Mutating a helical minibinder against a DUF2262 protein

The binder covered a broad surface of its target, a DUF2262 domain-containing protein from Planctomycetaceae: strands bearing hydrophobic side chains, an adjoining helix, and loops, with many acidic residues among them. The binder's 64 residues met this surface with two helices.

Target sequence: MIDQDPTANLPLDEAFEKNGLQLRYPGFWQLEYTEEGETSSVTILTETTAFWMVSIVPGTATADEVLDAALESYQEEYDEFDVYERKMDKSNSWMTQELEVVCHDLITNVALNAIELEECSLFVLYQGEDADLDEKRSTFDVITGSLRVIPEEIGG

Starting binder: MKEELKKLFSAALKAYFAAEKAFKENEEDEEKKEEAREILKKLAEIIFAIIMEAIKEVQEEKKQ

Structure prediction before any mutation:
Amino acid sequence: MIDQDPTANLPLDEAFEKNGLQLRYPGFWQLEYTEEGETSSVTILTETTAFWMVSIVPGTATADEVLDAALESYQEEYDEFDVYERKMDKSNSWMTQELEVVCHDLITNVALNAIELEECSLFVLYQGEDADLDEKRSTFDVITGSLRVIPEEIGG
Amino acid sequence: MKEELKKLFSAALKAYFAAEKAFKENEEDEEKKEEAREILKKLAEIIFAIIMEAIKEVQEEKKQ
Repeated sequence: MIDQDPTANLPLDEAFEKNGLQLRYPGFWQLEYTEEGETSSVTILTETTAFWMVSIVPGTATADEVLDAALESYQEEYDEFDVYERKMDKSNSWMTQELEVVCHDLITNVALNAIELEECSLFVLYQGEDADLDEKRSTFDVITGSLRVIPEEIGG
Repeated sequence: MKEELKKLFSAALKAYFAAEKAFKENEEDEEKKEEAREILKKLAEIIFAIIMEAIKEVQEEKKQ
């Protein structure tokens, strides 16, 4: 019974809201919030080395520009990353691109996600070992889908 | 050029891969798990910083 606690099976039982950014996440994971200038970032740490993060990108950067910047940073460090096709999800408008590398006999996956909103863009990244992400990817995607931005509150 | 930030990203990413291996080999060692979490926090901060700098450079080039 305890292992099937209904509240433990609800992946988004905590809510976070600060400076115009809203999201929901599993309460047994750790959330970190960081500010720099007029922008901010949230990181969610799991029980493994898999993690999820979002950054608010102020201004008019397109989703392609955001993903290009992230991809270039990863490829500049490791040109051995396998880079998969960038895709636009027609149902929710997120642009996604996945990377994969083998290091120390482990397969590490990086999922890059960006979406254009009215007055900013959001960049979401999650990363982890292949088996960890098989278990956590659906939850990370639901966290991503819970993101909301209140434009009047971002910058101030 | 943001050479210092690139060095930090490179070091953090290498530390992340090492943490993945260490975590898999030491699943019951809470001290090693906590060390891995500190590495993850640092990597996330550096990812945030390097992405913001890269986008800033793109936006500055558009204004020319």

All structures and binding outcomes described here were computed, not measured. Each candidate was made from the current lead and compared with it, and its mutations were carried forward only if it became the lead. Mutations always refer to the binder.

1. K24Y replaced a lysine salt-bridged to target Glu129 and Asp132, and F48I a ring lying against target Thr34, Thr39 and Ser55. Bearing both, the binder was predicted to bind with about unchanged strength. Tyr24 lost the salt bridges but touched target Thr49, while Ile48 shifted to target Phe51 and Met53, so gains may have offset losses.

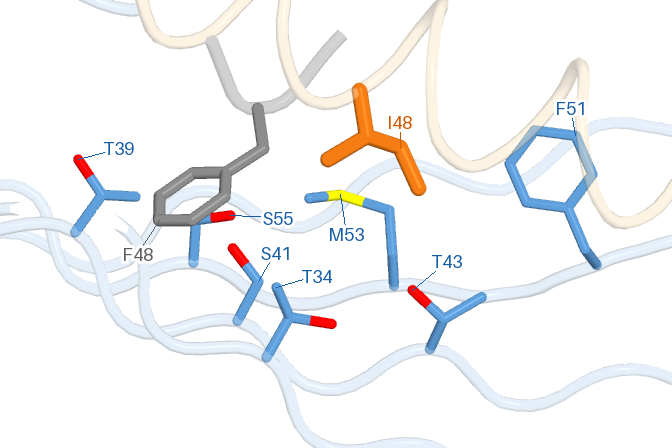
F48I, with the old side chain gray, the new one orange, and target residues including Phe51, Met53 and Ser55 blue. Each close-up shows one of several predicted models, with close polar atoms joined by dashes; the discussion ignores those that don't recur across predictions.

2. R37Q and I47M changed an arginine that grazed the target around Thr46 and an isoleucine resting on target Met53 and Leu125. The predicted effect on binding: essentially none. Gln37 hydrogen-bonded to the backbone of target Thr46 and Thr48, and Met47 moved to target Tyr74, apparently an even trade.

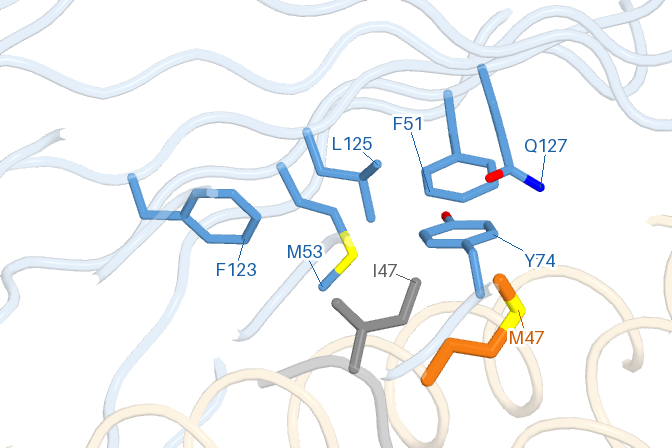
I47M among target Met53, Tyr74 and Leu125.

3. K6Y, F9Y, F17M and I47F came together. The old residues had contacted target Glu76, Tyr74, Val101 and Met53, respectively. This candidate was expected to bind far less avidly than the current lead. Tyr6 lost a salt bridge, Met17 left target Tyr78 and Val101, and Phe47 moved to target Phe51. New hydrogen bonds from both tyrosines apparently could not repay the disturbed packing.

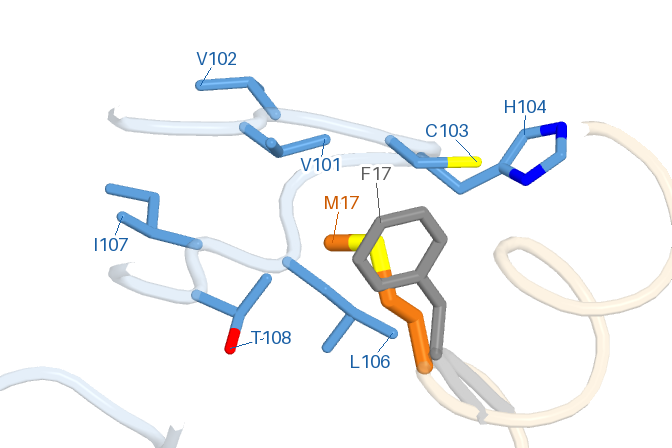
F17M beside target Val101, Cys103 and Thr108.

4. The binder was changed by K21Q, at a lysine touching target His104, and E45K, at a glutamate with no steady partner. What followed was a predicted enhancement of binding. Gln21 stayed on target His104, and Lys45 formed a salt bridge with target Glu32. Reversing a charge near an acid plausibly helped, although neither mutation was tried alone. This candidate became the current lead.

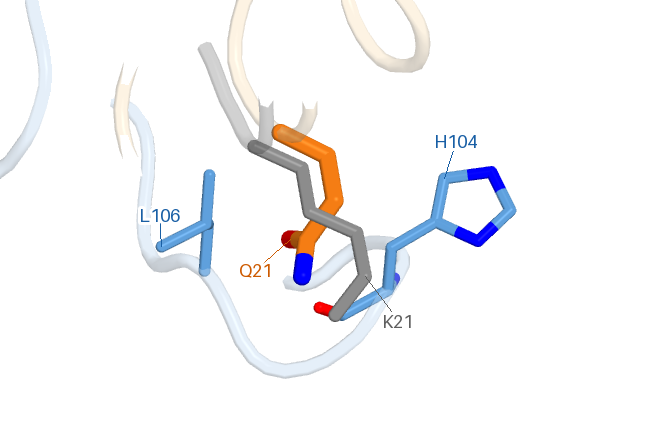
K21Q near target His104 and Leu106.

5. K14E altered a lysine that brushed target Tyr78, and F17Y a ring set against target Val101, Cys103 and Thr108. The computed outcome was a large loss of binding. Tyr17 kept the same partners and Glu14 made only glancing contacts, which explained little. Added negative charge may have been repelled by the acidic target.

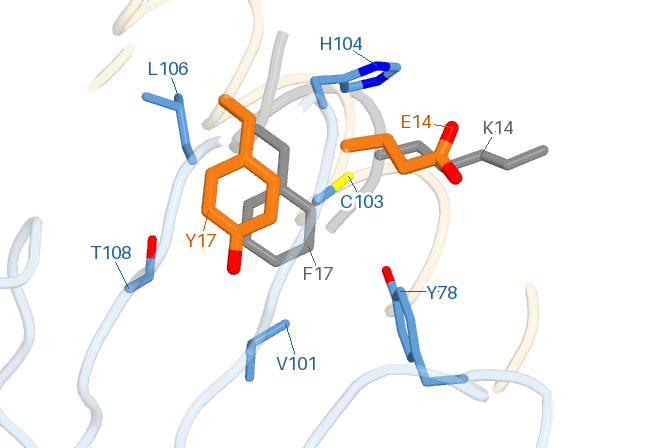
F17Y and K14E with target Tyr78, Val101, Cys103 and His104.

6. R37S removed an arginine hydrogen-bonded to the backbone of target Thr46 and Thr48, while I55Y enlarged a residue nestled among target Val57, Val66, Ala69 and Phe123. The modelled interaction lost strength against the current lead. Ser37 found no lasting partner, and Tyr55 exchanged target Phe123 for Ala61. Either the missing bonds or a poorly fitting ring could have been responsible.

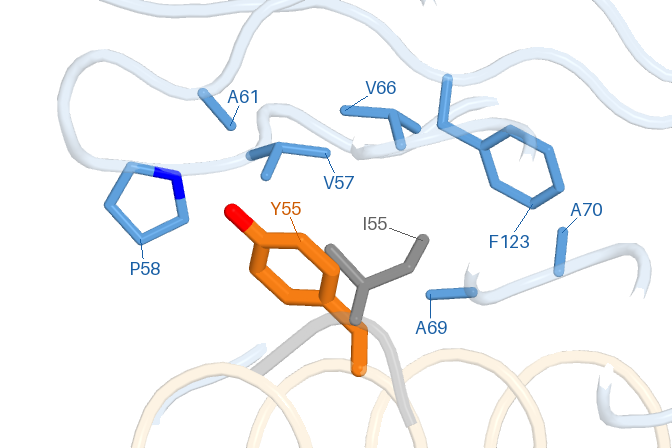
I55Y among target Val57, Ala61, Val66 and Phe123.

7. F9L, A44V, I47V and I55M altered residues beside target Ser73, Phe51, Tyr74 and Val66, respectively. Bearing these mutations, the binder was predicted to bind much less strongly. Val44 gained neighbours, but Met55 lost target Ala69 and Phe123, and binder Lys45 lost its salt bridge. Together, even these conservative swaps may have changed how the helices sat.

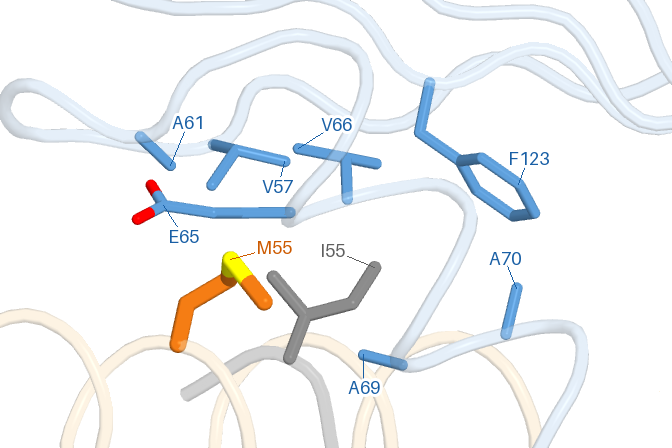
I55M with target Val57, Glu65, Val66 and Phe123.

8. K6N replaced a lysine skimming target Glu76 and Glu77, and I51L an isoleucine seated on target Ala70, Tyr74 and Phe123. The computed verdict on binding: no real effect. Asn6 settled against the two glutamates, and Leu51 kept the same partners, suggesting that this site accepted either aliphatic shape.

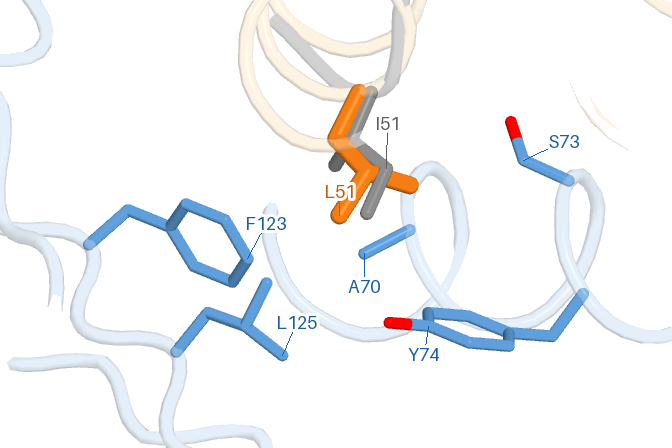
I51L against target Ala70, Tyr74 and Phe123.

9. I51L was next paired with K41W, at a lysine that lay on target Leu45 and formed a salt bridge with target Glu32. The candidate was expected to bind about as avidly as the current lead. Leu51 again kept its neighbours. Trp41 hydrogen-bonded to target Glu32 and reached target Gln30, perhaps making up for the lost charge pair.

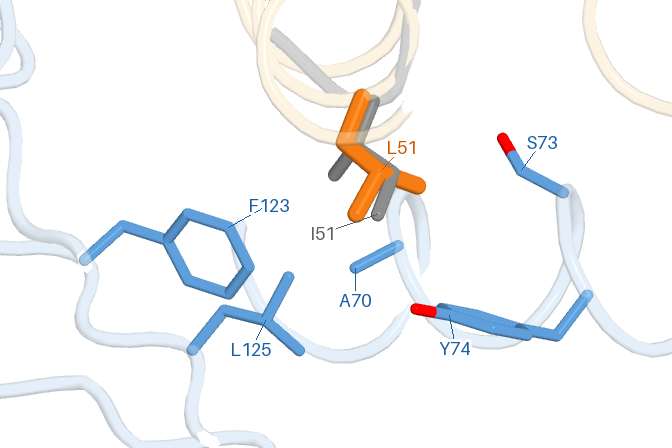
I51L with target Ala70, Ser73, Tyr74 and Phe123.

10. The binder was changed by F17Y, facing target Val101, Cys103 and Thr108, and A44E, facing target Phe51. No net effect on binding was predicted. Both new residues retained those contacts. Tyrosine therefore seemed tolerable at position 17, making K14E the likelier cause of the loss in candidate 5.

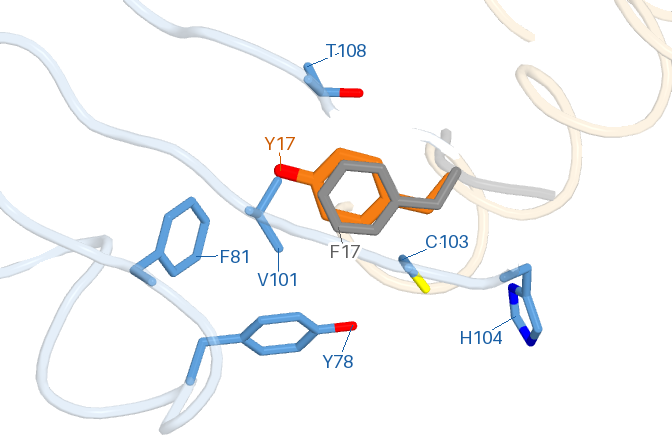
F17Y beside target Val101, Cys103 and Thr108.

11. K6L and I50K changed residues lightly touching the target helix, F48Y a ring spread over target Met53, Phe123 and Leu125, and I55L another neighbour of target Phe123. The predicted outcome was a large loss of binding. Tyr48 hydrogen-bonded to target Thr39, but both it and Leu55 left target Phe123, and binder Ile51 left target Tyr74. Loosened hydrophobic packing was a likely cause.

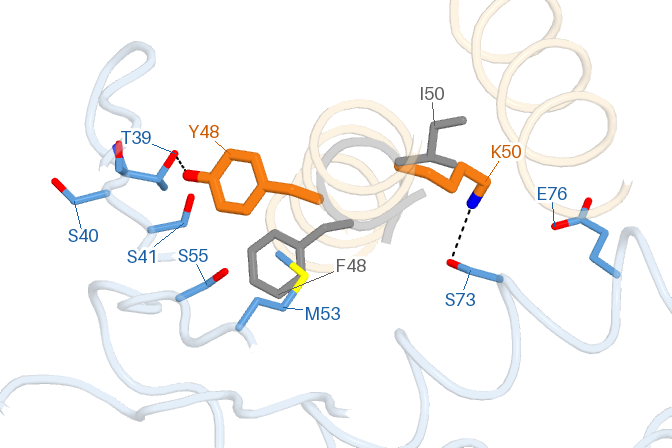
F48Y and I50K with target Thr39, Met53, Ser55 and Ser73.

12. F9Q replaced a ring lying on target Ser73 and Tyr74, and E20V a glutamate hydrogen-bonded to target Thr108. The modelled interaction gained strength over the current lead. Gln9 hydrogen-bonded to target Ser73, Val20 met target Thr49 and Glu129, and binder Lys6 paired with target Glu72. The new polar bonds and the removal of an acid near target Glu129 may both have contributed. This candidate became the current lead.

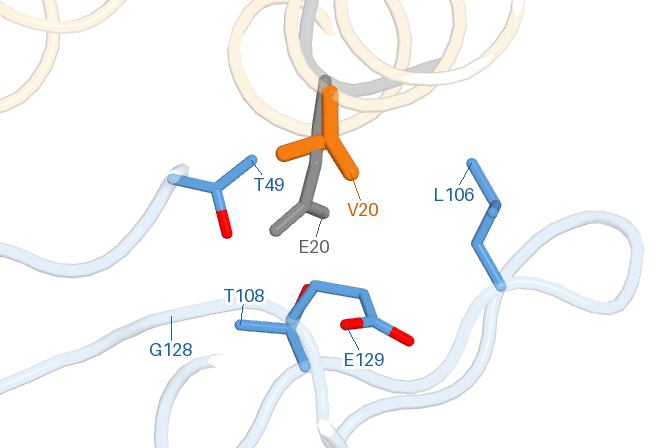
E20V near target Thr49, Thr108 and Glu129.

13. E3P changed a residue without stable target contacts, and I51F the isoleucine on target Ala70, Tyr74 and Phe123. Bearing the pair, the binder was predicted to bind less strongly. Phe51 additionally reached target Leu112 and Leu125, so wider contact was no guarantee of improvement. The ring may have crowded the site, or proline may have destabilized the first helix.

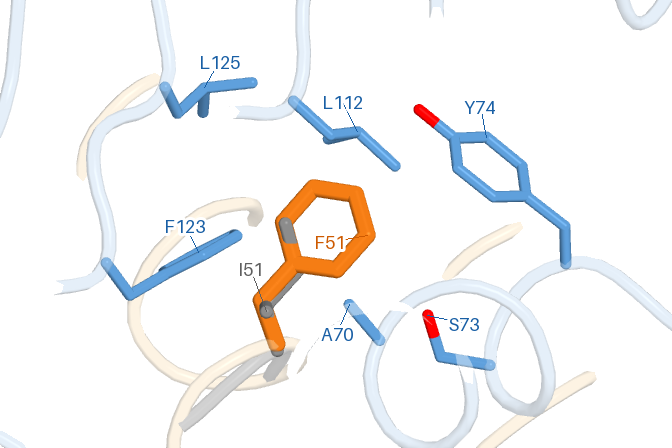
I51F among target Tyr74, Leu112, Phe123 and Leu125.

14. R37E, I47V, M52I and I55Y altered residues next to target Thr46, Tyr74, Thr39 and Phe123, respectively. The predicted effect on binding: strongly unfavorable. Ile52 kept its partners, but Glu37 lost the hydrogen bond to the target backbone and Tyr55 again missed target Phe123. Placing an acid near target Glu47 probably added to the cost.

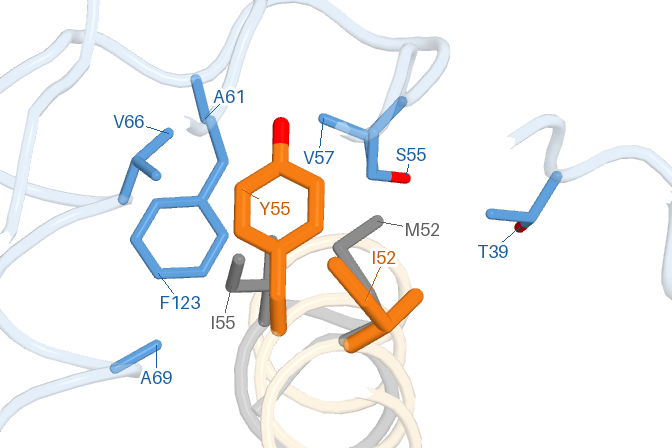
I55Y and M52I with target Thr39, Ser55, Val66 and Phe123.

15. Q9M replaced the glutamine bonded to target Ser73, and L40G removed a side chain touching target Thr49. This binder was expected to bind about as avidly as the current lead. Met9 traded the hydrogen bond for contact with target Tyr74, and Gly40 had no steady partner. Neither lost interaction appeared essential.

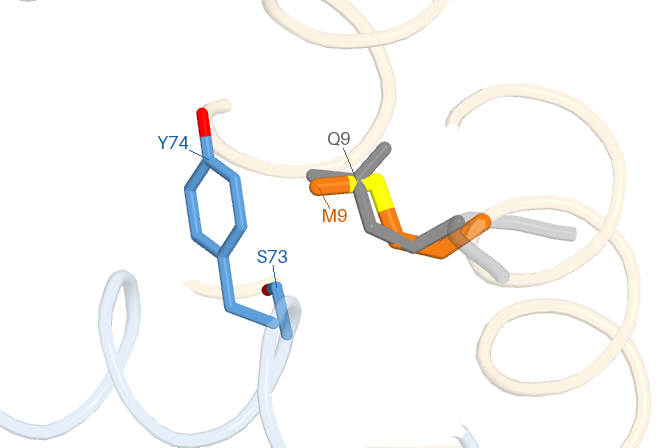
Q9M beside target Ser73 and Tyr74.

16. The binder was changed by S10F, L13R, F17Y and I47L. Ser10 had touched target Glu76, Leu13 target Tyr74 and Tyr78, and Phe17 the target strands around Val101, while Ile47 made only faint contacts. What followed was severe predicted impairment. Arg13 abandoned both tyrosines, and Tyr17 slid toward target His104. A charge in leucine's aromatic niche may have displaced the first helix.

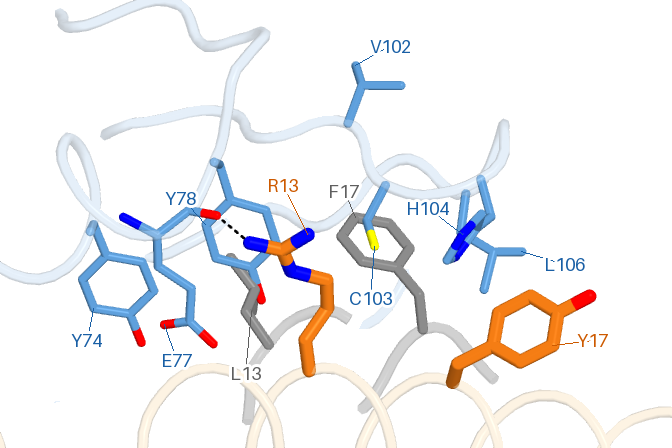
F17Y and L13R with target Tyr74, Tyr78, Cys103 and His104.

17. V20Y enlarged a residue against target Thr49 and Glu129, and I47F one that just reached target Tyr74, Leu125 and Gln127. The computed outcome was a large loss of binding. Tyr20 hydrogen-bonded to the backbone of target Ile107 and Phe47 engaged its neighbours more fully, so the contacts did not explain the result. Excess bulk was one possibility.

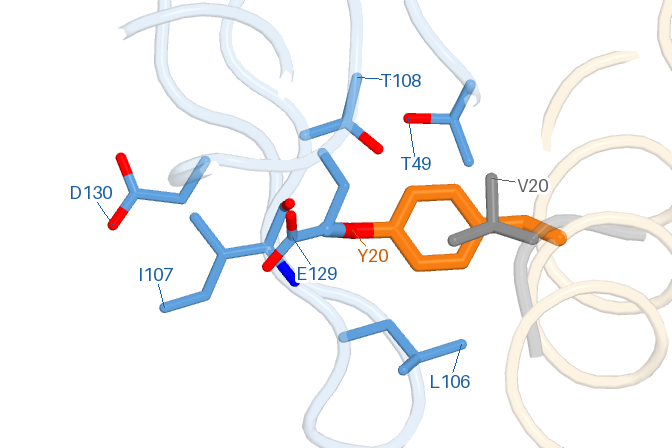
V20Y near target Leu106, Ile107 and Glu129.

18. L40I, F48M, V58M and K62R came together. Leu40 had touched target Thr49, Phe48 had covered the strands around target Met53, Val58 had grazed target Ala69, and Lys62 had paired with target Glu65. The modelled interaction gained strength over the current lead. Ile40 added target Phe51, Met48 retained target Met53 and Phe123, and Met58 lay on target Glu65 and Ala69. Arg62 kept the salt bridge and hydrogen-bonded to target Thr60. A firmer hold at the helix end may have helped, though no mutation was isolated. All four were kept.

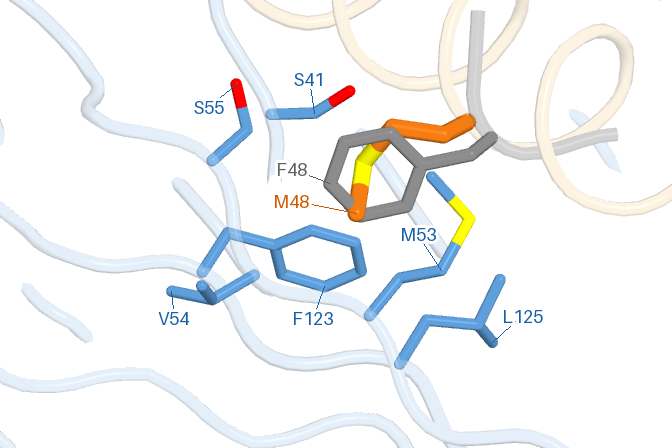
F48M over target Met53, Val54, Ser55 and Phe123.

Candidate 18 was the best design overall, with a confidently modelled interface and far better predicted binding than the starting binder. It carried F9Q, E20V, K21Q, L40I, E45K, F48M, V58M and K62R.

Final binder: MKEELKKLQSAALKAYFAAVQAFKENEEDEEKKEEAREIIKKLAKIIMAIIMEAIKEMQEERKQ

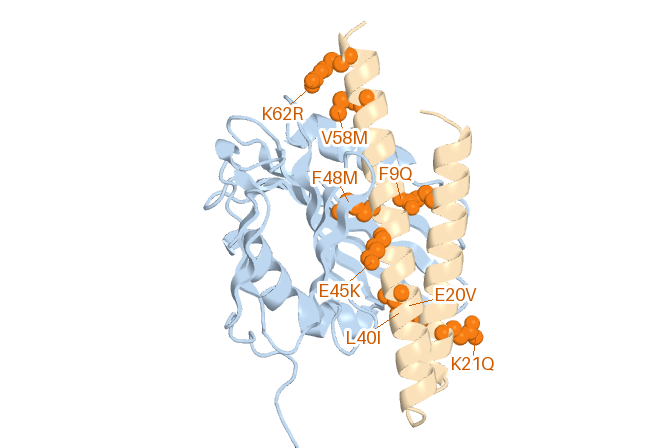
The final complex, with the target pale blue, the binder pale orange, and side chains that differ from the start as orange spheres.

The predictions favored a closely fitted hydrophobic centre. On the binder's first helix, this meant leucine at 13 and an aromatic ring at 17, alongside the unmutated Tyr16. On the second, it meant methionine or phenylalanine at 48, isoleucine or leucine at 51, and isoleucine at 55, all reaching target Phe123. Around that centre, the favored designs set positive side chains at binder positions 45 and 62 against target Glu32 and Glu65, with a small neutral residue at 20 and glutamine or methionine at 9.

The predictions disfavored candidates with acids at binder positions 14 or 37, arginine at 13, aromatic rings at 20, 47 or 51, tyrosine at 48, or any tested replacement of Ile55. Because the mutations always came in groups, these preferences remained inferences.